# Exploring a nanobody's interface with a DUF2171 protein

The starting design was a 122-residue nanobody that rested two of its loops, CDR2 and CDR3, against a DUF2171 domain-containing protein from Gammaproteobacteria. All structures and binding outcomes here were computed, and none was measured.

Target sequence: MNYIDGQTAMVGDEVLIDGRHKGIVVACIDSGQYTAQYPQSEWAYLVEGTLIDTDFGGLIHYKNSANESIALVKRGVNL

Starting nanobody: QVQLQESGGGLVQPGGSLRLSCAASGFTLGNYNMYWVRQAPGEGREWVSVINWKNGETYYADSVKGRFTIARDNVKNTLYLLMDSLKSDDTAVYYCAADRAMVVDGTNFAHWGQGTQVTVSS

Modelled complex:
Amino acid sequence: MNYIDGQTAMVGDEVLIDGRHKGIVVACIDSGQYTAQYPQSEWAYLVEGTLIDTDFGGLIHYKNSANESIALVKRGVNL
Amino acid sequence: QVQLQESGGGLVQPGGSLRLSCAASGFTLGNYNMYWVRQAPGEGREWVSVINWKNGETYYADSVKGRFTIARDNVKNTLYLLMDSLKSDDTAVYYCAADRAMVVDGTNFAHWGQGTQVTVSS
Repeated sequence: MNYIDGQTAMVGDEVLIDGRHKGIVVACIDSGQYTAQYPQSEWAYLVEGTLIDTDFGGLIHYKNSANESIALVKRGVNL
Repeated sequence: QVQLQESGGGLVQPGGSLRLSCAASGFTLGNYNMYWVRQAPGEGREWVSVINWKNGETYYADSVKGRFTIARDNVKNTLYLLMDSLKSDDTAVYYCAADRAMVVDGTNFAHWGQGTQVTVSS
């Protein structure tokens, strides 16, 4: 998944969704990036996309073709 | 062990009502996004409704909006689908499903029930 500025999503990123909601990228399924809390064995069944832990709806799976505007706020350290 | 068991299906006339139940065991239902999905004979799965665990927001497919209501009872650990104004097009096996993630426009979830048959026939 790429952000609206063209940068590739990475685990640990702080993002802004539709200009108003905060989230933290916790897994990037299509690039094979997972964390101890979000391991491949539990989450690869989604096949593609990115898991973002959001302040408004909890954990949300975004597909690469999602219409939501997702912007990078800050690169983070790995979880 | 995570288990989901649907009940409440049956035969009903057009314009009728049913309440489907989905009993959850092995997990706390209020910590999961809960879904209803249906499958008519010879067709693919159709997403029907979801309730978000965190904010409690409910969403419906256009085909059922205004007629179906998803609800949960966290004390009984049970999900409901209240179905009103039923049509022949609503004939399907209805499944409940659970996922820690909110899966947008998806029909593939971490946990599934066995299904309950709903038949709408005059």

Residues are numbered sequentially along each chain, without an antibody numbering scheme. In CDR3, Met102 lay along a target strand, forming backbone hydrogen bonds with the target's Leu59 and His61 and leaning on Ile60. Binder Ala101 nestled against target Trp43 and Leu59. At a target helix, binder Asp99 hydrogen-bonded to Tyr45, while binder Arg100 formed a salt bridge with Glu42 and touched Trp43.

CDR2 met a target loop. Binder Asn52 and Asn55 hydrogen-bonded to the backbones of target Gly57 and Phe56, respectively, and binder Asn52 and Lys54 both rested against that glycine.

## p.Val104Thr

The CDR3 substitution p.Val104Thr was expected to leave affinity about unchanged. Valine had only grazed target Ile60, His61 and Lys63, and the similarly shaped but more polar threonine made no lasting contact. A salt bridge appeared between binder Asp105 and target Lys63 without a net benefit. The starting design remained the reference, the best design so far against which each variant was compared.

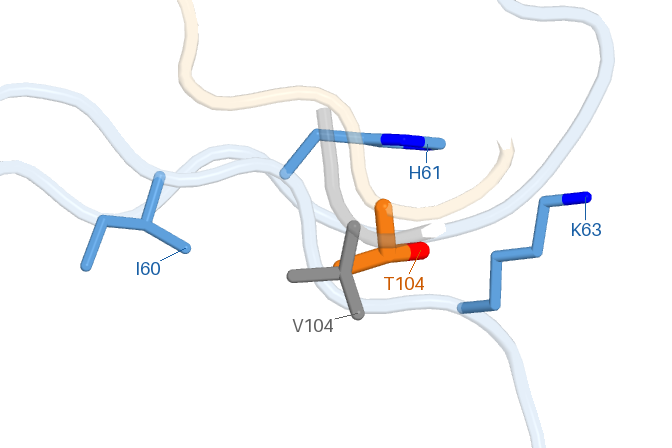
Binder p.Val104Thr, with the old side chain in gray, the new one in orange, and target Ile60, His61 and Lys63 in blue. In every panel, a dashed line is a polar contact in that particular model; the text goes by what most predictions agree on, which may be fewer bonds.

## p.Val103Ile

Lengthening a CDR3 side chain with p.Val103Ile was expected to enhance affinity. Valine had scarcely reached target Leu46 and His61, whereas isoleucine settled against His61. Next door, binder Val104 gained a backbone hydrogen bond with target His61 and contact with Tyr62, and binder Asp105 gained a backbone hydrogen bond to target Lys63. The extra carbon may have seated the loop so that it could pair further along the strand. This variant became the reference.

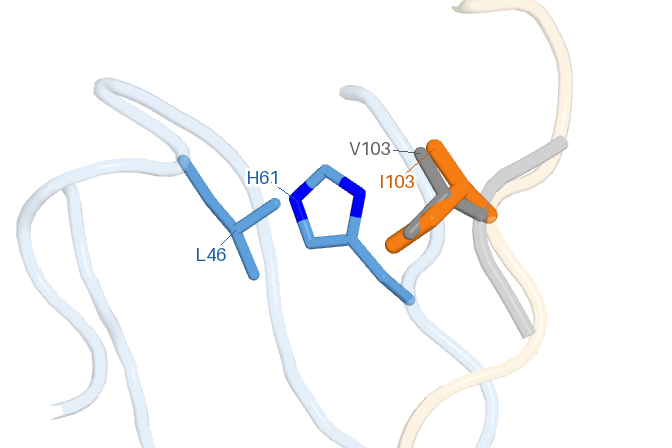
Binder p.Val103Ile beside target Leu46 and His61.

## p.Lys54Gly

In CDR2, p.Lys54Gly was expected to reduce affinity. Lysine's contact with target Gly57 disappeared, and binder Asn52 lost both its hydrogen bond and its packing there. Glycine gives a backbone unusual freedom, so it may have loosened the turn that positioned Asn52. Lysine was retained.

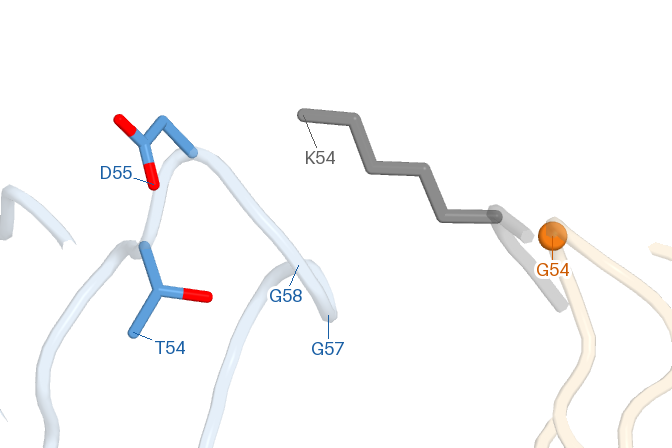
Binder p.Lys54Gly with target Thr54, Asp55, Gly57 and Gly58.

## p.Val104Gly

Reduced affinity was expected from p.Val104Gly in CDR3. In this reference, valine bonded to the backbone of target His61 and lay against Tyr62, and glycine did neither. New contacts from binder Ile103 to target Leu46 and binder Asp105 to target Lys63 did not make up the difference. Valine's branched side chain favors an extended backbone, which probably helped the strand pairing. The variant was set aside.

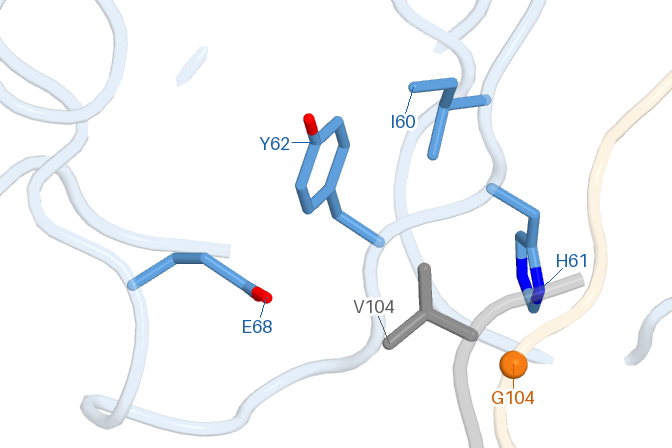
Binder p.Val104Gly near target Ile60, His61, Tyr62 and Glu68.

## p.Asp105Glu

The substitution p.Asp105Glu, further along CDR3, was expected to enhance affinity. Aspartate's backbone hydrogen bond to target Lys63 gave way to glutamate packing against the same residue. Glutamate keeps the negative charge and reaches one carbon further, which may suit the long, positive lysine, although no salt bridge was identified. The reference now carried both Ile103 and Glu105.

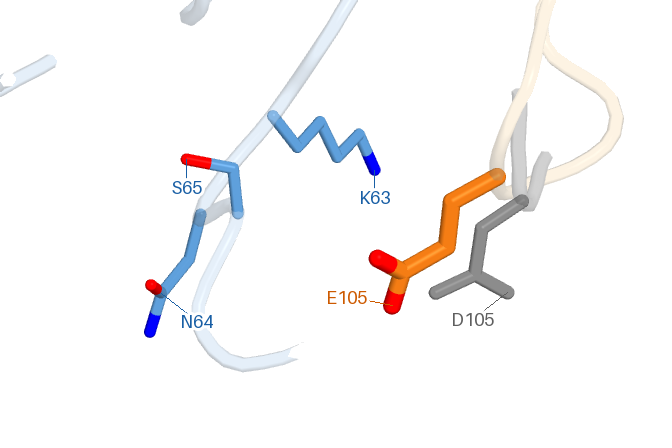
Binder p.Asp105Glu alongside target Lys63, Asn64 and Ser65.

## p.Ile103His

Placing a ring in CDR3 with p.Ile103His was expected to reduce affinity sharply. Isoleucine had fitted against target His61, but histidine only skimmed that residue and target Tyr45 and Leu46. A flat, polar ring seemed a poor replacement for a branched hydrocarbon in these largely aromatic and nonpolar surroundings. Isoleucine stayed.

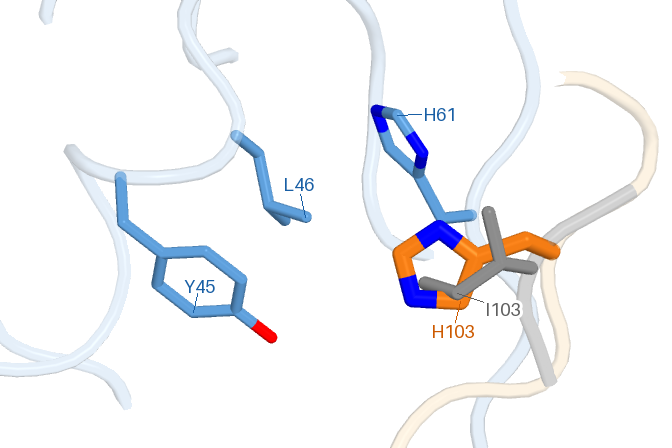
Binder p.Ile103His with target Tyr45, Leu46 and His61.

## p.Asp99Leu

Near the start of CDR3, p.Asp99Leu was expected to reduce affinity greatly. Aspartate had hydrogen-bonded to target Tyr45, which leucine's nonpolar side chain cannot do. The variant could not be placed reliably on the target, so its contacts were unknown, but losing a polar anchor was a plausible cause. It was not carried forward.

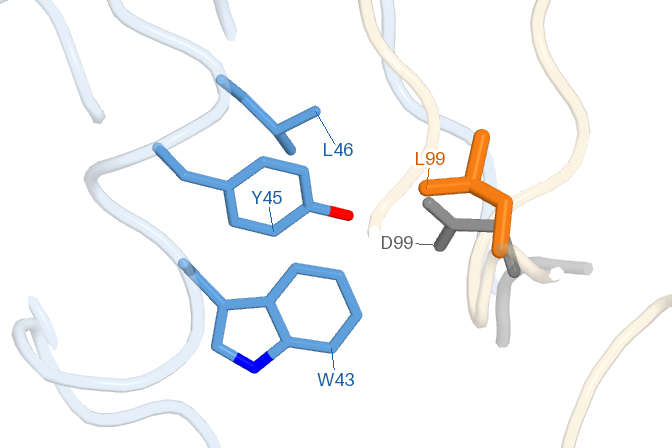
Binder p.Asp99Leu near target Trp43, Tyr45 and Leu46.

## p.Asn55Trp

The CDR2 variant p.Asn55Trp was expected to reduce affinity. Tryptophan preserved the hydrogen bond to the backbone of target Phe56, yet binder Asn52 and Lys54 both lost their hold on target Gly57. Making room for the large ring may have displaced these neighbors, showing how a substitution can keep its own contact while costing others. The reference kept asparagine.

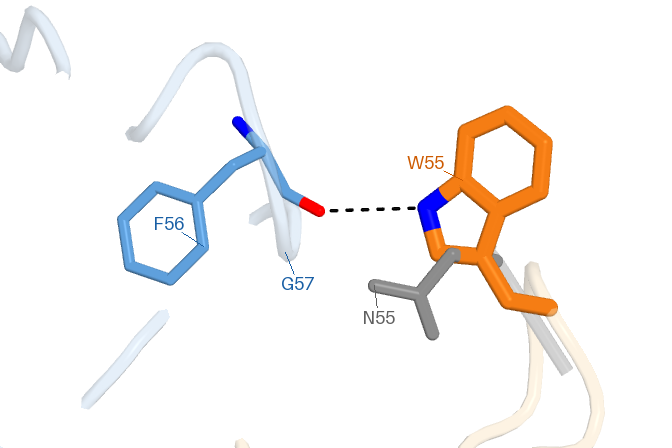
Binder p.Asn55Trp beside target Phe56 and Gly57.

## p.Asp99Ile

A large reduction in affinity was expected for p.Asp99Ile in CDR3. Isoleucine offered no replacement for aspartate's hydrogen bond to target Tyr45, and no dependable bound arrangement emerged. Its branching differs from leucine's, so the shared outcome pointed toward the missing polar group. The reference was unchanged.

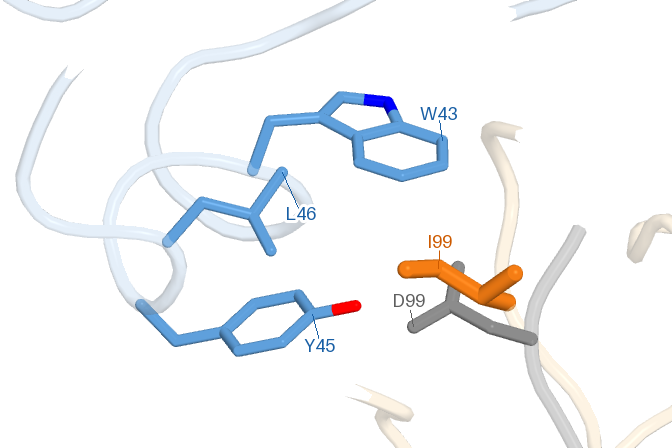
Binder p.Asp99Ile with target Trp43, Tyr45 and Leu46.

## p.Ile103Val

Restoring the original CDR3 residue through p.Ile103Val, now with Glu105 present, was expected to reduce affinity substantially. Close packing against target His61 dwindled to glancing contact with Leu46 and His61, and binder Arg100 lost its salt bridge to target Glu42. This again suggested that isoleucine helped position the wider loop, and it stayed in the reference.

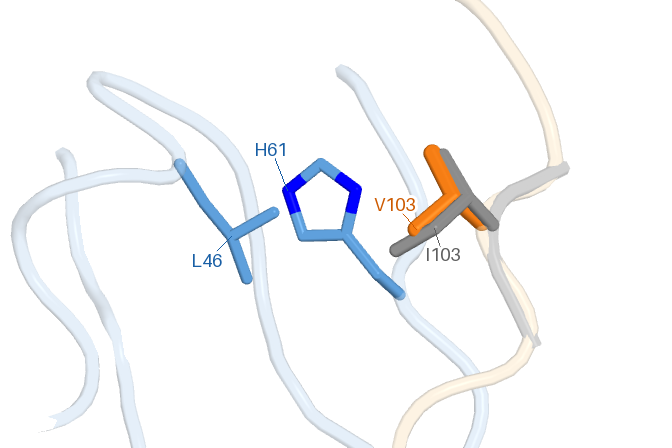
Binder p.Ile103Val next to target Leu46 and His61.

## p.Thr28Ser

In CDR1, p.Thr28Ser was expected to make little difference to affinity. Neither threonine nor serine engaged the target consistently, so removing a methyl group here probably left the interface undisturbed. The substitution was not adopted.

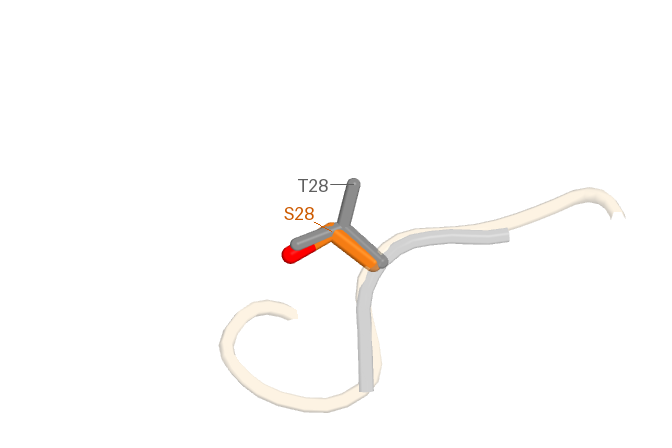
Binder p.Thr28Ser, with no target residue close enough to be drawn.

## p.Asn108Tyr

On the returning side of CDR3, p.Asn108Tyr was expected to reduce affinity. In the reference, asparagine hydrogen-bonded to the backbone of target Tyr45. Tyrosine merely brushed target Tyr45 and Leu46. Its hydroxyl sits at the far end of a rigid ring and probably could not occupy the short amide's bonding position. Asparagine remained.

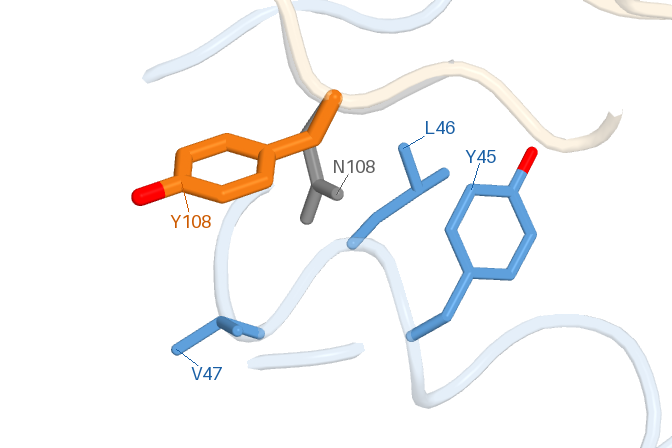
Binder p.Asn108Tyr near target Tyr45, Leu46 and Val47.

## p.Asp99Lys

Reversing a CDR3 charge with p.Asp99Lys was expected to reduce affinity steeply. Where aspartate had bonded to target Tyr45, lysine gave no trustworthy model of the interface. Lysine is polar, but its charged tip cannot accept a hydrogen bond. All three replacements were therefore consistent with a need for a short acceptor, though they did not separate size, charge and bonding. Aspartate was kept.

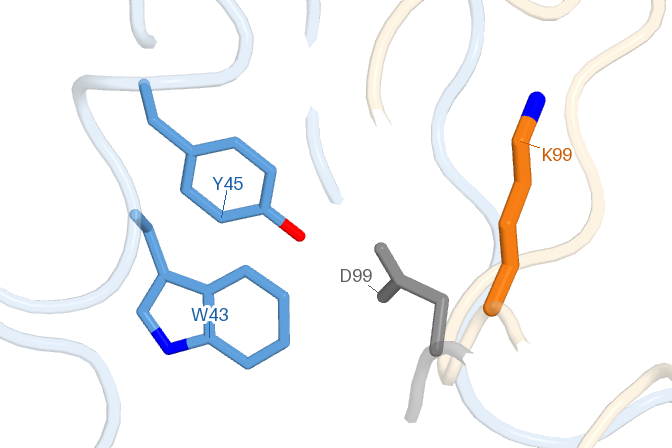
Binder p.Asp99Lys beside target Trp43 and Tyr45.

## p.Ala101Tyr

Enlarging a CDR3 residue with p.Ala101Tyr was expected to reduce affinity by a wide margin. Alanine's methyl group had tucked against target Trp43 and Leu59, where the helix met the strand. With tyrosine, the nanobody's placement became too uncertain to assign contacts. The space was probably too tight for an aromatic ring, and the variant was dropped.

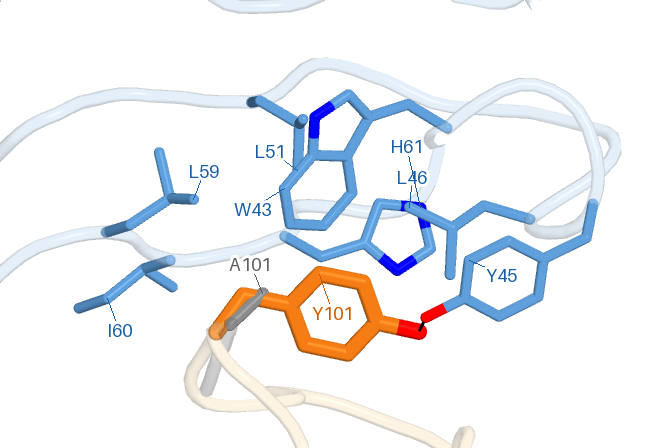
Binder p.Ala101Tyr among target residues including Trp43, Leu46, Leu51, Leu59 and His61.

## p.Met102Ile

Affinity was expected to hold roughly steady with p.Met102Ile in CDR3. Isoleucine kept the backbone hydrogen bonds to target Leu59 and His61, along with the contact with Ile60. Those bonds use no side-chain atoms, and either hydrophobic residue apparently supplied enough packing. The reference retained methionine.

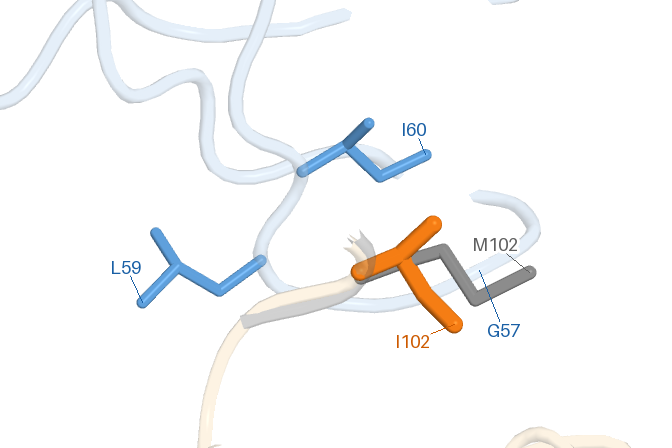
Binder p.Met102Ile with target Gly57, Leu59 and Ile60.

## p.Lys54Ala

Shortening a CDR2 side chain with p.Lys54Ala was expected to leave affinity much the same. Alanine still rested against target Gly57, as lysine had. Set beside the glycine variant, this suggested that the first side-chain carbon was enough, through direct contact or backbone restraint, and that the positive charge was dispensable. The reference did not change.

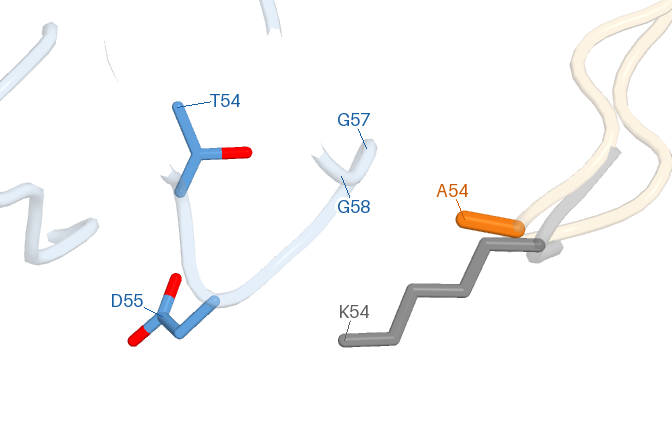
Binder p.Lys54Ala near target Thr54, Asp55, Gly57 and Gly58.

## The design with p.Val103Ile and p.Asp105Glu

The best design overall carried p.Val103Ile and p.Asp105Glu, which together were expected to enhance affinity greatly over the start. Its interface was predicted with moderate confidence. It preserved the original contacts, extended along target His61, Tyr62 and Lys63, and also engaged target Tyr45 through binder Asn108 and Ala110.

Final nanobody: QVQLQESGGGLVQPGGSLRLSCAASGFTLGNYNMYWVRQAPGEGREWVSVINWKNGETYYADSVKGRFTIARDNVKNTLYLLMDSLKSDDTAVYYCAADRAMIVEGTNFAHWGQGTQVTVSS

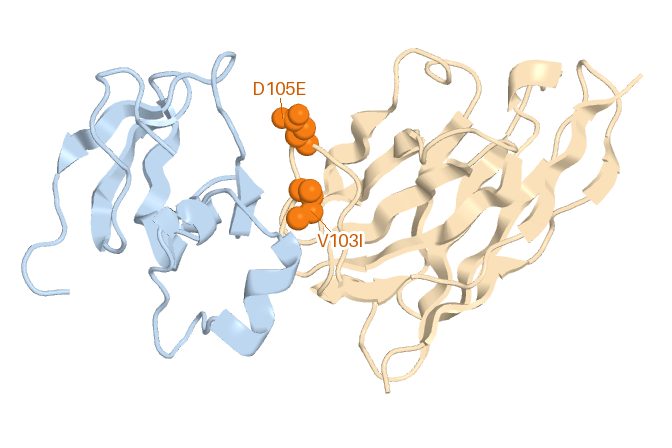
The whole final complex, with the target in pale blue, the binder in pale orange, and the side chains from p.Val103Ile and p.Asp105Glu as orange spheres.

## What this target wants from a binder

The predictions favored a CDR3 that paired its backbone with the target strand from Leu59 to Tyr62. Along the binder, that meant a small alanine at 101, a hydrophobic methionine or isoleucine at 102, isoleucine at 103, valine at 104, and glutamate over aspartate at 105. Threonine was tolerated at 104, but was tried only before that position joined the pairing.

At the target helix, the favored binder residues were short and polar, with Asp99 and Asn108 bonding to target Tyr45. Binder Arg100 supplied a salt bridge to target Glu42, although it was never varied. In CDR2, the models favored keeping Asn52 and Asn55 against the target loop's backbone, with either lysine or alanine at binder position 54.

The predictions argued most strongly against hydrophobic or positive residues at binder position 99, a bulky ring at 101, and valine or histidine at 103. They also disfavored glycine at 54 or 104 and large aromatics at 55 or 108. Both predicted gains came from keeping a side chain's chemistry and extending its reach by a single carbon.